Designing an antibody against a Shewanella PTS sugar transporter subunit IIA

The starting design is an antibody Fv whose heavy and light chains both rest against strands and a loop of PTS sugar transporter subunit IIA from Shewanella. All structures here are modelled, and all binding effects are predicted from them, not measured.

Target: MIIEFSQGKLVVTPFEIQCRLNVSKVVLTAMVDDIKCIAERLLIIADAGAVRWSIQLDNNQQFYETIEVLGIAPE

Starting design: VH: QVQLVESGAEVKKPGSSVKVSCKASGGSISKYAFSWVRQAPGQGPEWMGGILPARGATKYAPKFQGRVTITADDFAGTVYMELSSLRSEDTAMYYCAKSLYRFGFYGLDVWGKGTTVTVSS VL: QSVLTQPPSVSAAPGQKVTISCSGSSSNIGKNLVSWYQQLPGTAPKLLIYDDDERPSGIPDRFSGSKSGTSATLGITGLQTGDEADYYCGTWDYRKDWYMVFGGGTKLTVL

In silico complex, binder last:
Amino acid sequence: MIIEFSQGKLVVTPFEIQCRLNVSKVVLTAMVDDIKCIAERLLIIADAGAVRWSIQLDNNQQFYETIEVLGIAPE
Amino acid sequence: QVQLVESGAEVKKPGSSVKVSCKASGGSISKYAFSWVRQAPGQGPEWMGGILPARGATKYAPKFQGRVTITADDFAGTVYMELSSLRSEDTAMYYCAKSLYRFGFYGLDVWGKGTTVTVSS
Amino acid sequence: QSVLTQPPSVSAAPGQKVTISCSGSSSNIGKNLVSWYQQLPGTAPKLLIYDDDERPSGIPDRFSGSKSGTSATLGITGLQTGDEADYYCGTWDYRKDWYMVFGGGTKLTVL
């Protein structure tokens, strides 16, 4: 599922998230098992050990669509 | 460059099972997502399911849920597909394919040559 | 019936241009990345386009992809006799469950 937000787009499957940033053209990736989601901050956190990243989404619709595809409960 | 080779053609009776192997060379299977796709004569491709060998995570198309099992063996460098309760309509060419993205299934960039499974009495 | 609808056939002369359509819905093409495959007679499918409009290494720029709404299009210019093949679109569908779907295919004939 493609979810567009202010900094770029998310490409989300039940297994993986890719965050494709517009300005930097950086692509951040994480497997679902390495992801935590914080509803209060609209925050997706990925920690695979070597690299830890987070991205804040713009609104509840983007956030809940993302976590629904990933199958992750919010914290 | 990853290369994929499926096991040899098989002839099976209705109600039996088939297990097809896909040997990968030129890289570790743990780096990629793999799909199994079949194609009946004169028809388009049909995705059966996929696996992320690094996590052992699988996904199956609804049509095959309960009949298909996809597994991987890192030491053998091999991905497997087992289809049970075979019917004549399961007669097809079976392909394994690797995705472009490590954990995504959006583009199948490397395909095996395919192997035929024929189901007849 | 295929979830993704393609015309059964298209044809054009060598050197001409052709387009192949792929019609879907908001649960597939509308929200997911589209790929295109070429299948020459007696061979496995080959990836032509990924991420809607990107070409893999080795695919000439006369092959192009585009997407608008719930419809995707493969464009082929400078047609060659070696382009006679079946062409398939593919993407995820999430309406019932997440799985990959392909179009029914389009046979391209180069006259």

Numbering runs sequentially along each chain. Binder residues are always marked heavy or light, and all others belong to the target.

Heavy Leu52, Ala57, Lys59 and Phe105 gather around the target's loop residue Phe15, while heavy CDR-H3 also reaches Val11, Thr13, Glu16, Arg20 and Met31 on the strands. Light Lys31 and Asn32 hydrogen-bond to the target's N-terminal backbone, and light Asp51 forms a salt bridge with Arg20. This design begins as the current lead.

In CDR-L3, light Trp92 grazes Thr13 and light Lys96 makes no lasting contact. How would light W92L and K96V change engagement with the target?

Result: Predicted engagement weakens greatly, and no reliable pose emerges. The sparse contacts of the old residues do not explain the loss.

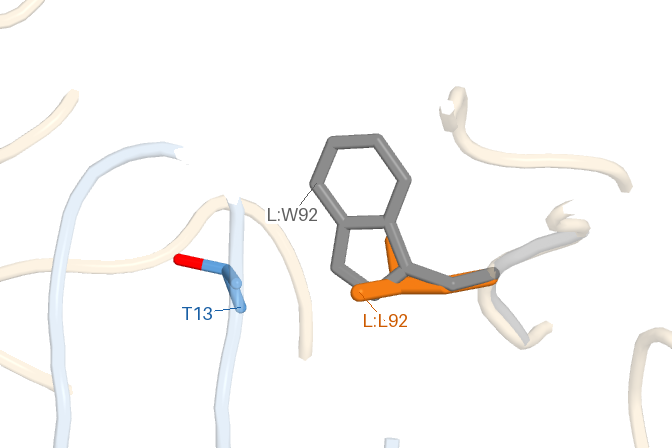
Light W92L is overlaid on the lead's pose near target Thr13, with the old side chain gray, the new one orange and the target blue. These views use one predicted model apiece and draw its polar contacts as dashes; the text counts only contacts that most of the models share.

Heavy Tyr106 in CDR-H3 lies against Val11 and Thr13, while heavy Ser30 in CDR-H1 and heavy Arg102 in CDR-H3 have no regular partner. True or false: heavy S30R, R102E and Y106R would cost some binding?

Result: False; predicted binding is about the same, and the lead stays. Heavy Arg106 hydrogen-bonds to Gln18, and light Trp92 settles against Thr13 and Phe15. However, the new arginine sits near the positive Arg20, which loses its hydrogen bond with heavy Tyr101, so gains and costs may cancel.

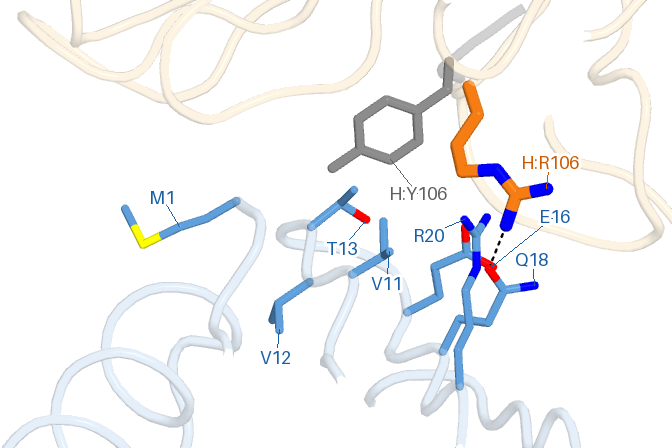
Heavy Y106R is shown with target Val11, Thr13, Glu16, Gln18 and Arg20.

Light Pro56 in CDR-L2 has no stable contact, and light Trp92 only brushes Thr13. Do light P56L and W92L compromise binding relative to the current lead?

Result: Yes, predicted binding suffers badly, with no dependable pose. Both candidates carrying light W92L have fallen, suggesting that tryptophan supports the loops in this background, although neither isolates it.

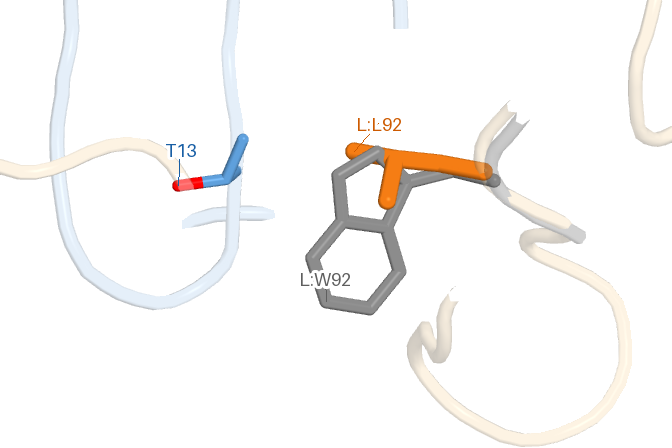
Light W92L is overlaid on the lead's pose beside target Thr13.

Heavy Tyr106 covers Val11 and Thr13, whereas light Gly30 in CDR-L1 holds nothing steadily. Which direction does affinity move with heavy Y106R and light G30E?

Result: Predicted affinity moves upward, and both replacements enter the lead. Heavy Arg106, though near Arg20, bonds to Gln18 and this time forms a salt bridge with Glu16. Light Trp92 gains Thr13 and Phe15, while heavy Ala57 leaves Phe15 and heavy Gly104 loses its backbone bond to Glu16. The new charge pair plausibly helps, but light Glu30 could contribute without direct contact.

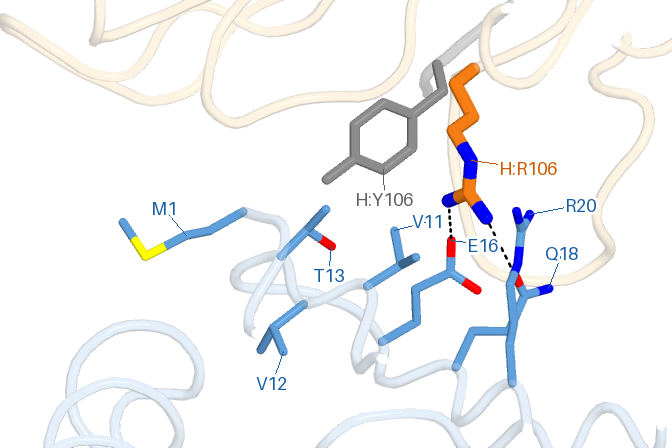
Heavy Y106R appears among target Val11, Thr13, Glu16, Gln18 and Arg20.

In CDR-H3, heavy Phe103 rests on Glu16 and Met31, and heavy Gly104 skims Glu16. Light Tyr94 in CDR-L3 meets Met1. Would heavy F103D and G104P with light Y94F strengthen the grip?

Result: Yes, predicted binding strengthens, and this candidate becomes the lead. Heavy Asp103 lies against Thr13 and Phe15, heavy Pro104 and Ala57 meet Phe15, and light Phe94 keeps Met1. Heavy Lys59 reaches Pro14, and heavy Arg102 gains a backbone hydrogen bond with Glu16. A reshaped, perhaps stiffer loop may outweigh placing an acid near Glu16 and losing the heavy Arg106 salt bridge and light Trp92 packing.

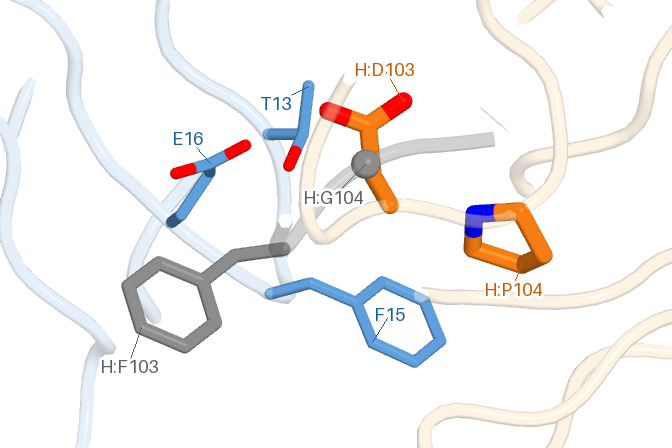
Heavy F103D and G104P are shown with target Thr13, Phe15 and Glu16, the old binder overlaid on the new pose.

Heavy Thr58 in CDR-H2 grazes Phe15, and heavy Asp103 fits against Thr13 and Phe15. How would heavy T58V and D103E change engagement?

Result: Modelled engagement weakens sharply. Heavy Val58 makes no lasting contact, and heavy Glu103 leaves Thr13 and Phe15 to press against Glu16. Heavy Lys59 loses Pro14, and heavy Arg102 loses its backbone bond. The longer acid probably keeps the repulsion while giving up the fit.

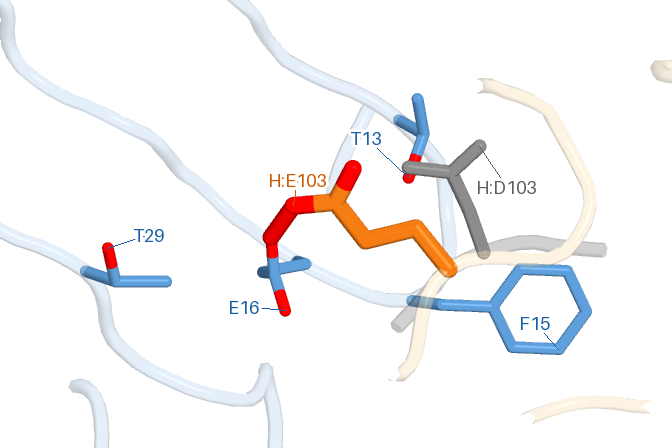
Heavy D103E is shown with target Thr13, Phe15 and Glu16.

Heavy Leu52 in CDR-H2 touches Phe15, while heavy Asp103 and Phe105 each touch Thr13 and Phe15. True or false: heavy L52T, D103Y and F105P would cost some binding?

Result: True; much predicted binding is lost, and the binder cannot be placed reliably. Proline removes an aromatic surface and constrains the backbone, a possible cause among three simultaneous changes around Phe15.

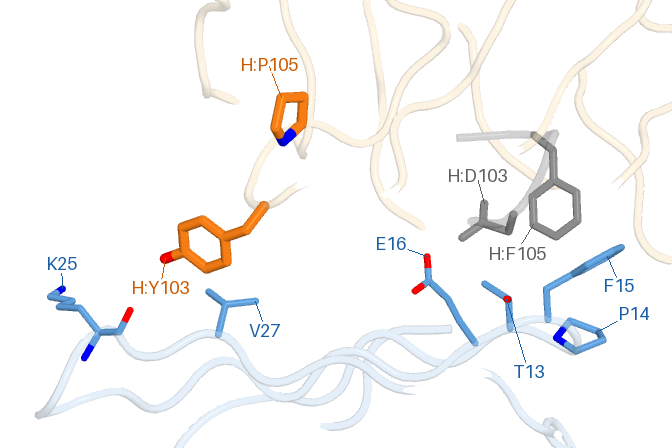
Heavy D103Y and F105P are overlaid on the lead's pose near target Thr13, Pro14, Phe15 and Glu16.

Heavy Asp103 and Pro104 both lean on Phe15, with the acid close to Glu16. Do heavy D103N and P104G compromise binding?

Result: No, predicted binding roughly matches the current lead, which stays. Heavy Asn103 meets Glu16 and Met31, and heavy Gly104 skims Glu16. The heavy Arg106 salt bridge and light Trp92 packing return, while the contacts recently gained by heavy Ala57, Lys59 and Arg102 go. The loop seems to have two comparable arrangements.

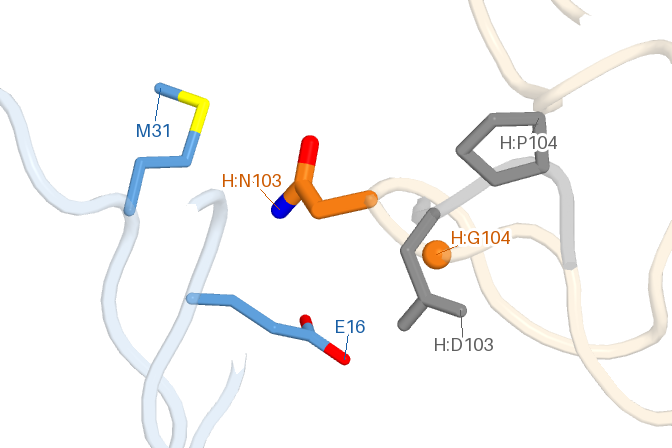
Heavy D103N and P104G are shown with target Glu16 and Met31, the old binder overlaid on the new pose.

Heavy Tyr101 in CDR-H3 rests on Gln18, and light Lys31 in CDR-L1 bonds backbone to backbone with Ile2. Which direction does affinity move with heavy Y101G and light K31L?

Result: Predicted affinity moves steeply downward, leaving no trustworthy pose. Glycine may loosen CDR-H3. A backbone bond does not itself require lysine, so the light replacement's role is unclear.

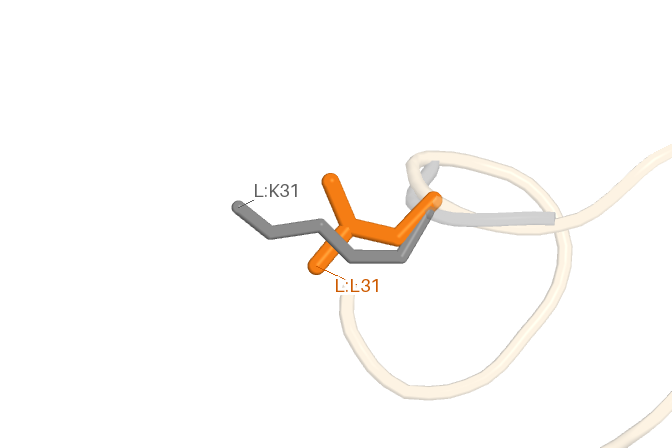
Light K31L is overlaid on the lead's pose, with no target residue near enough to draw.

Heavy Tyr101 and Arg106 engage Gln18, while heavy Arg102 touches Met31 and has a backbone bond with Glu16. Would heavy Y101S, R102G and R106S strengthen the grip?

Result: No, the predicted grip is far weaker and the pose uncertain. Shrinking three large side chains together probably strips away both contact surface and loop support.

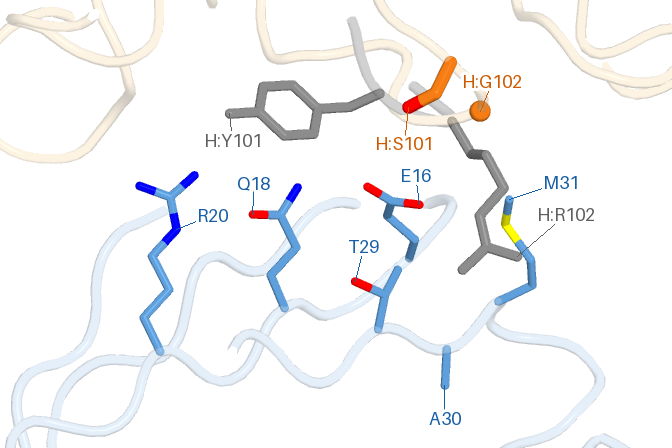
Heavy R102G and Y101S are shown with target Glu16, Gln18, Arg20 and Met31.

Heavy Asp103 contacts Thr13 and Phe15, heavy Arg106 bonds to Gln18, and light Phe94 covers Met1. How would heavy D103Q and R106K with light F94S change engagement?

Result: Computed engagement falls greatly, with no convincing pose. Glutamine is longer than aspartate, lysine offers fewer hydrogen bonds than arginine, and serine lacks a ring to cover methionine. Any of these could matter.

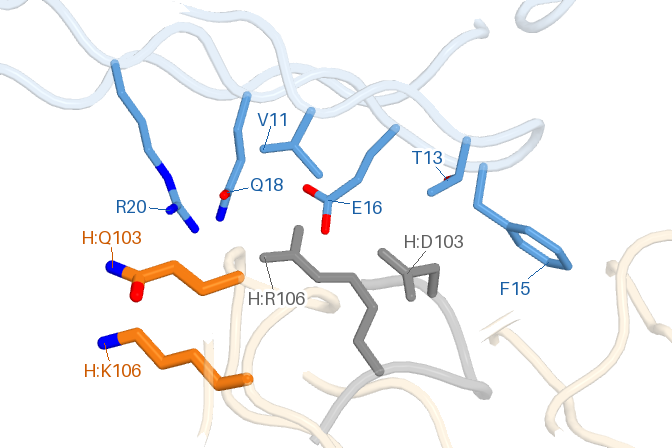
Heavy D103Q and R106K are overlaid on the lead's pose near target Thr13, Phe15, Glu16 and Gln18.

Heavy Asp103 and Arg106 still hold Thr13, Phe15 and Gln18 between them, and light Lys96 has no steady partner. True or false: heavy D103F and R106Y with light K96R would cost some binding?

Result: True; predicted binding drops. Heavy Phe103 lies on Phe15 and Glu16, heavy Tyr106 lies on Val11 and Gln18, and light Arg96 finds no partner. Aromatic packing apparently fails to repay the lost hydrogen bonds from heavy position 106 to Gln18 and heavy Arg102 to Glu16.

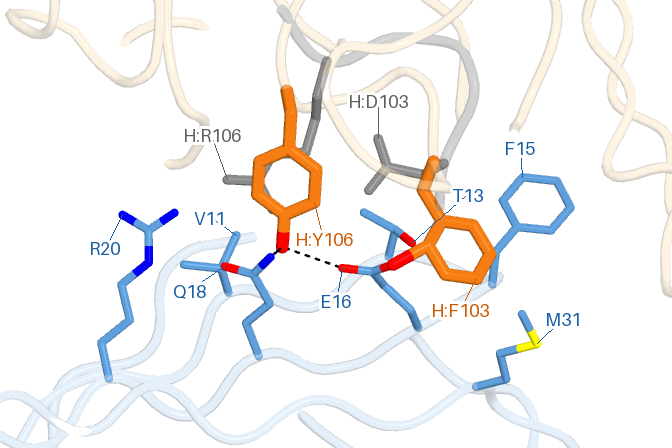
Heavy R106Y and D103F are shown with target Val11, Phe15, Glu16 and Gln18.

Light Trp98 in CDR-L3 spans Met1, Thr13, Pro14 and the helix residue Val69. Heavy Tyr101 meets Gln18, and light Lys31 bonds to Ile2. Do heavy Y101R with light K31F and W98Y compromise binding?

Result: Yes, severely in the prediction, and no pose is dependable. Tyrosine may be too small to span tryptophan's patch, though the other replacements could share the blame.

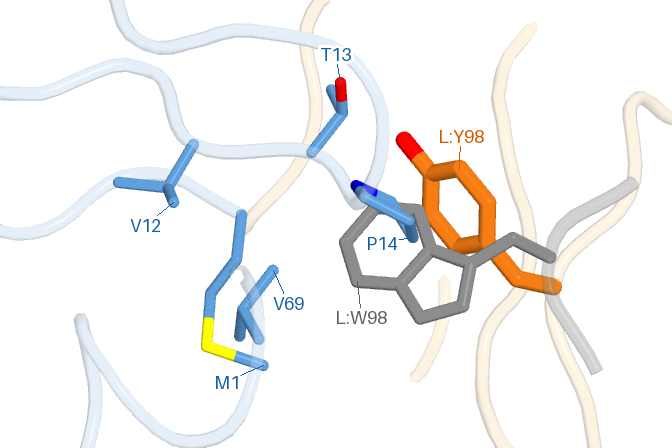
Light W98Y is overlaid on the lead's pose near target Met1, Thr13, Pro14 and Val69.

Heavy Phe105 presses on Thr13 and Phe15, and light Asp51 in CDR-L2 pairs with Arg20. Which direction does affinity move with heavy F105I and light D51S?

Result: Expected affinity moves far downward, without a reliable pose. Removing an aromatic contact and a salt bridge together is the likely cause, but their shares cannot be separated.

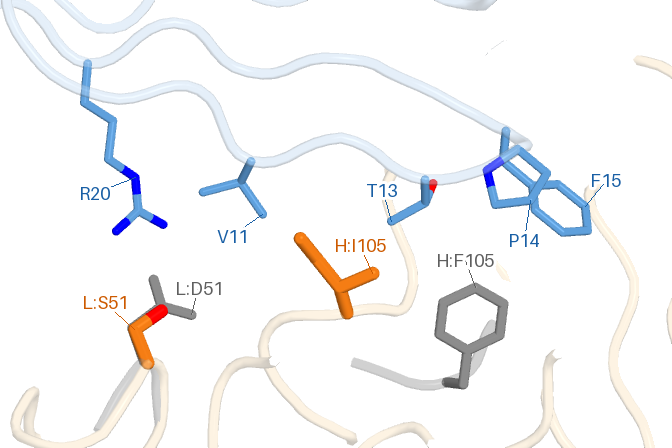
Heavy F105I and light D51S are overlaid on the lead's pose near target Thr13, Phe15 and Arg20.

Heavy Leu52 sits against Phe15 and heavy Tyr101 against Gln18. Would heavy L52S and Y101T strengthen the grip?

Result: Yes, predicted binding strengthens, and both are carried forward. Heavy Ser52 keeps Phe15, while heavy Thr101 just reaches Glu16. Heavy Asp103 gains a hydrogen bond to Thr13 and contact with Glu16, and heavy Arg55 meets Val32, although heavy Arg102 loses its backbone bond. The smaller side chains may let their neighbours settle more favorably.

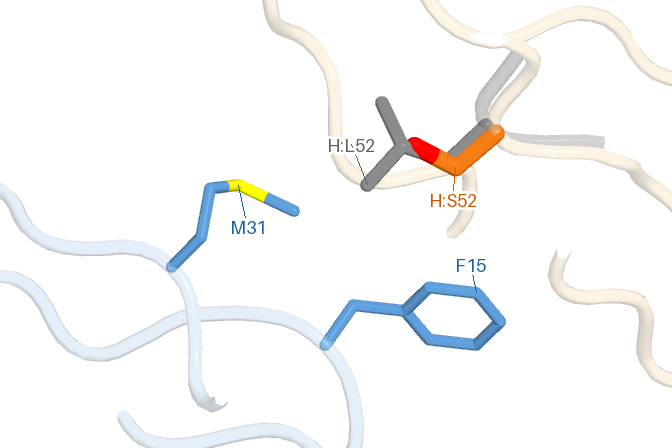
Heavy L52S is shown with target Phe15 and Met31.

Heavy Arg102 now rests on Met31, light Trp92 grazes Met1, and light Lys96 remains unengaged. How would heavy R102E with light W92L and K96V change engagement?

Result: Predicted engagement strengthens, and all three join the lead. Heavy Glu102 keeps Met31, light Leu92 brushes Thr13, and light Val96 stays free. Heavy Thr101 gains a hydrogen bond to Glu16, perhaps offsetting lost packing by heavy Arg55 on Val32, heavy Lys59 on Pro14 and light Trp98 on Thr13. The same light pair fared very poorly in the starting design, so its effect seems to depend on its surroundings, possibly the remodelled CDR-H3.

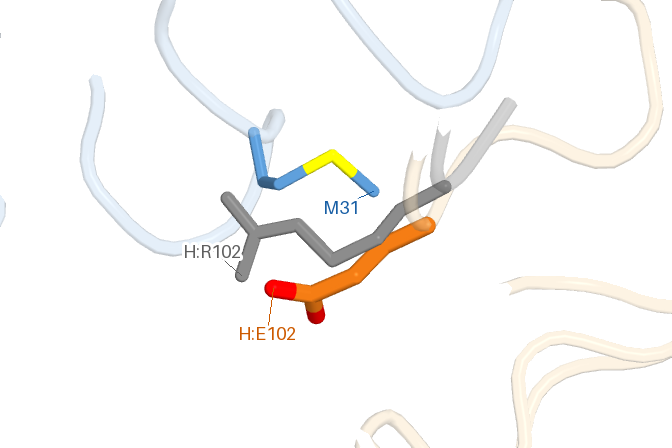
Heavy R102E is shown beside target Met31.

Heavy Arg106 now forms a salt bridge with Glu16 and touches Gln18. Heavy Thr58 skims Phe15, and light Leu92 skims Thr13. True or false: heavy T58D and R106Y with light L92F would cost some binding?

Result: True; the predicted loss is large. Heavy Tyr106 covers Val11 and Thr13 and hydrogen-bonds to Glu16 and Gln18, while heavy Arg55 pairs with Glu16. Heavy Asp58 only skims Phe15, and light Phe92 has no stable contact. Heavy Lys59, Thr101 and Glu102 lose Phe15, Glu16 and Met31 respectively, so one well-connected residue may not compensate for disruption elsewhere.

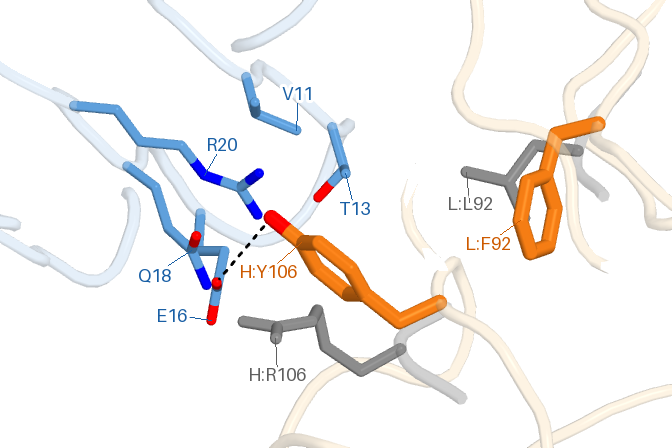
Heavy R106Y and light L92F are shown with target Val11, Thr13, Glu16, Gln18 and Arg20.

The best design overall carries heavy L52S, Y101T, R102E, F103D, G104P and Y106R with light G30E, W92L, Y94F and K96V. It is predicted to bind far better than the start, through a confidently modelled interface.

Final design: VH: QVQLVESGAEVKKPGSSVKVSCKASGGSISKYAFSWVRQAPGQGPEWMGGISPARGATKYAPKFQGRVTITADDFAGTVYMELSSLRSEDTAMYYCAKSLTEDPFRGLDVWGKGTTVTVSS VL: QSVLTQPPSVSAAPGQKVTISCSGSSSNIEKNLVSWYQQLPGTAPKLLIYDDDERPSGIPDRFSGSKSGTSATLGITGLQTGDEADYYCGTLDFRVDWYMVFGGGTKLTVL

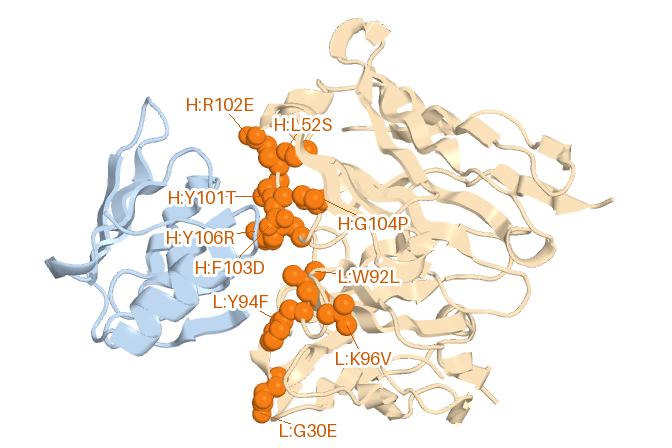
The whole final complex shows the target in pale blue, the binder in pale orange and the changed side chains as orange spheres.

The predictions favor a binder that surrounds the target's Phe15, using an aromatic heavy Phe105, compact heavy Ser52, Ala57 and Pro104, and the long side chain of heavy Lys59. Heavy position 103 suits a short polar residue: aspartate bonds to Thr13, and asparagine with a neighbouring glycine did about as well when tried. Glu16 is best served by heavy Arg106 and a hydrogen bond from heavy Thr101. Further salt bridges join heavy Arg55 to Asp33 and Asp34, and light Asp51 to Arg20. Around the target's N-terminus, the favored design keeps hydrogen bonds from light Lys31 and Asn32 and hydrophobic cover from light Leu33, Phe94 and Trp98.

The predictions discourage longer or bulkier residues at heavy 103, restoring tyrosine at heavy 106, trimming much of CDR-H3 at once, and giving up heavy Phe105, light Asp51 or the light-chain rings over Met1. Because every candidate combines replacements, these preferences are inferences, and each needs checking again when the neighbouring loops change.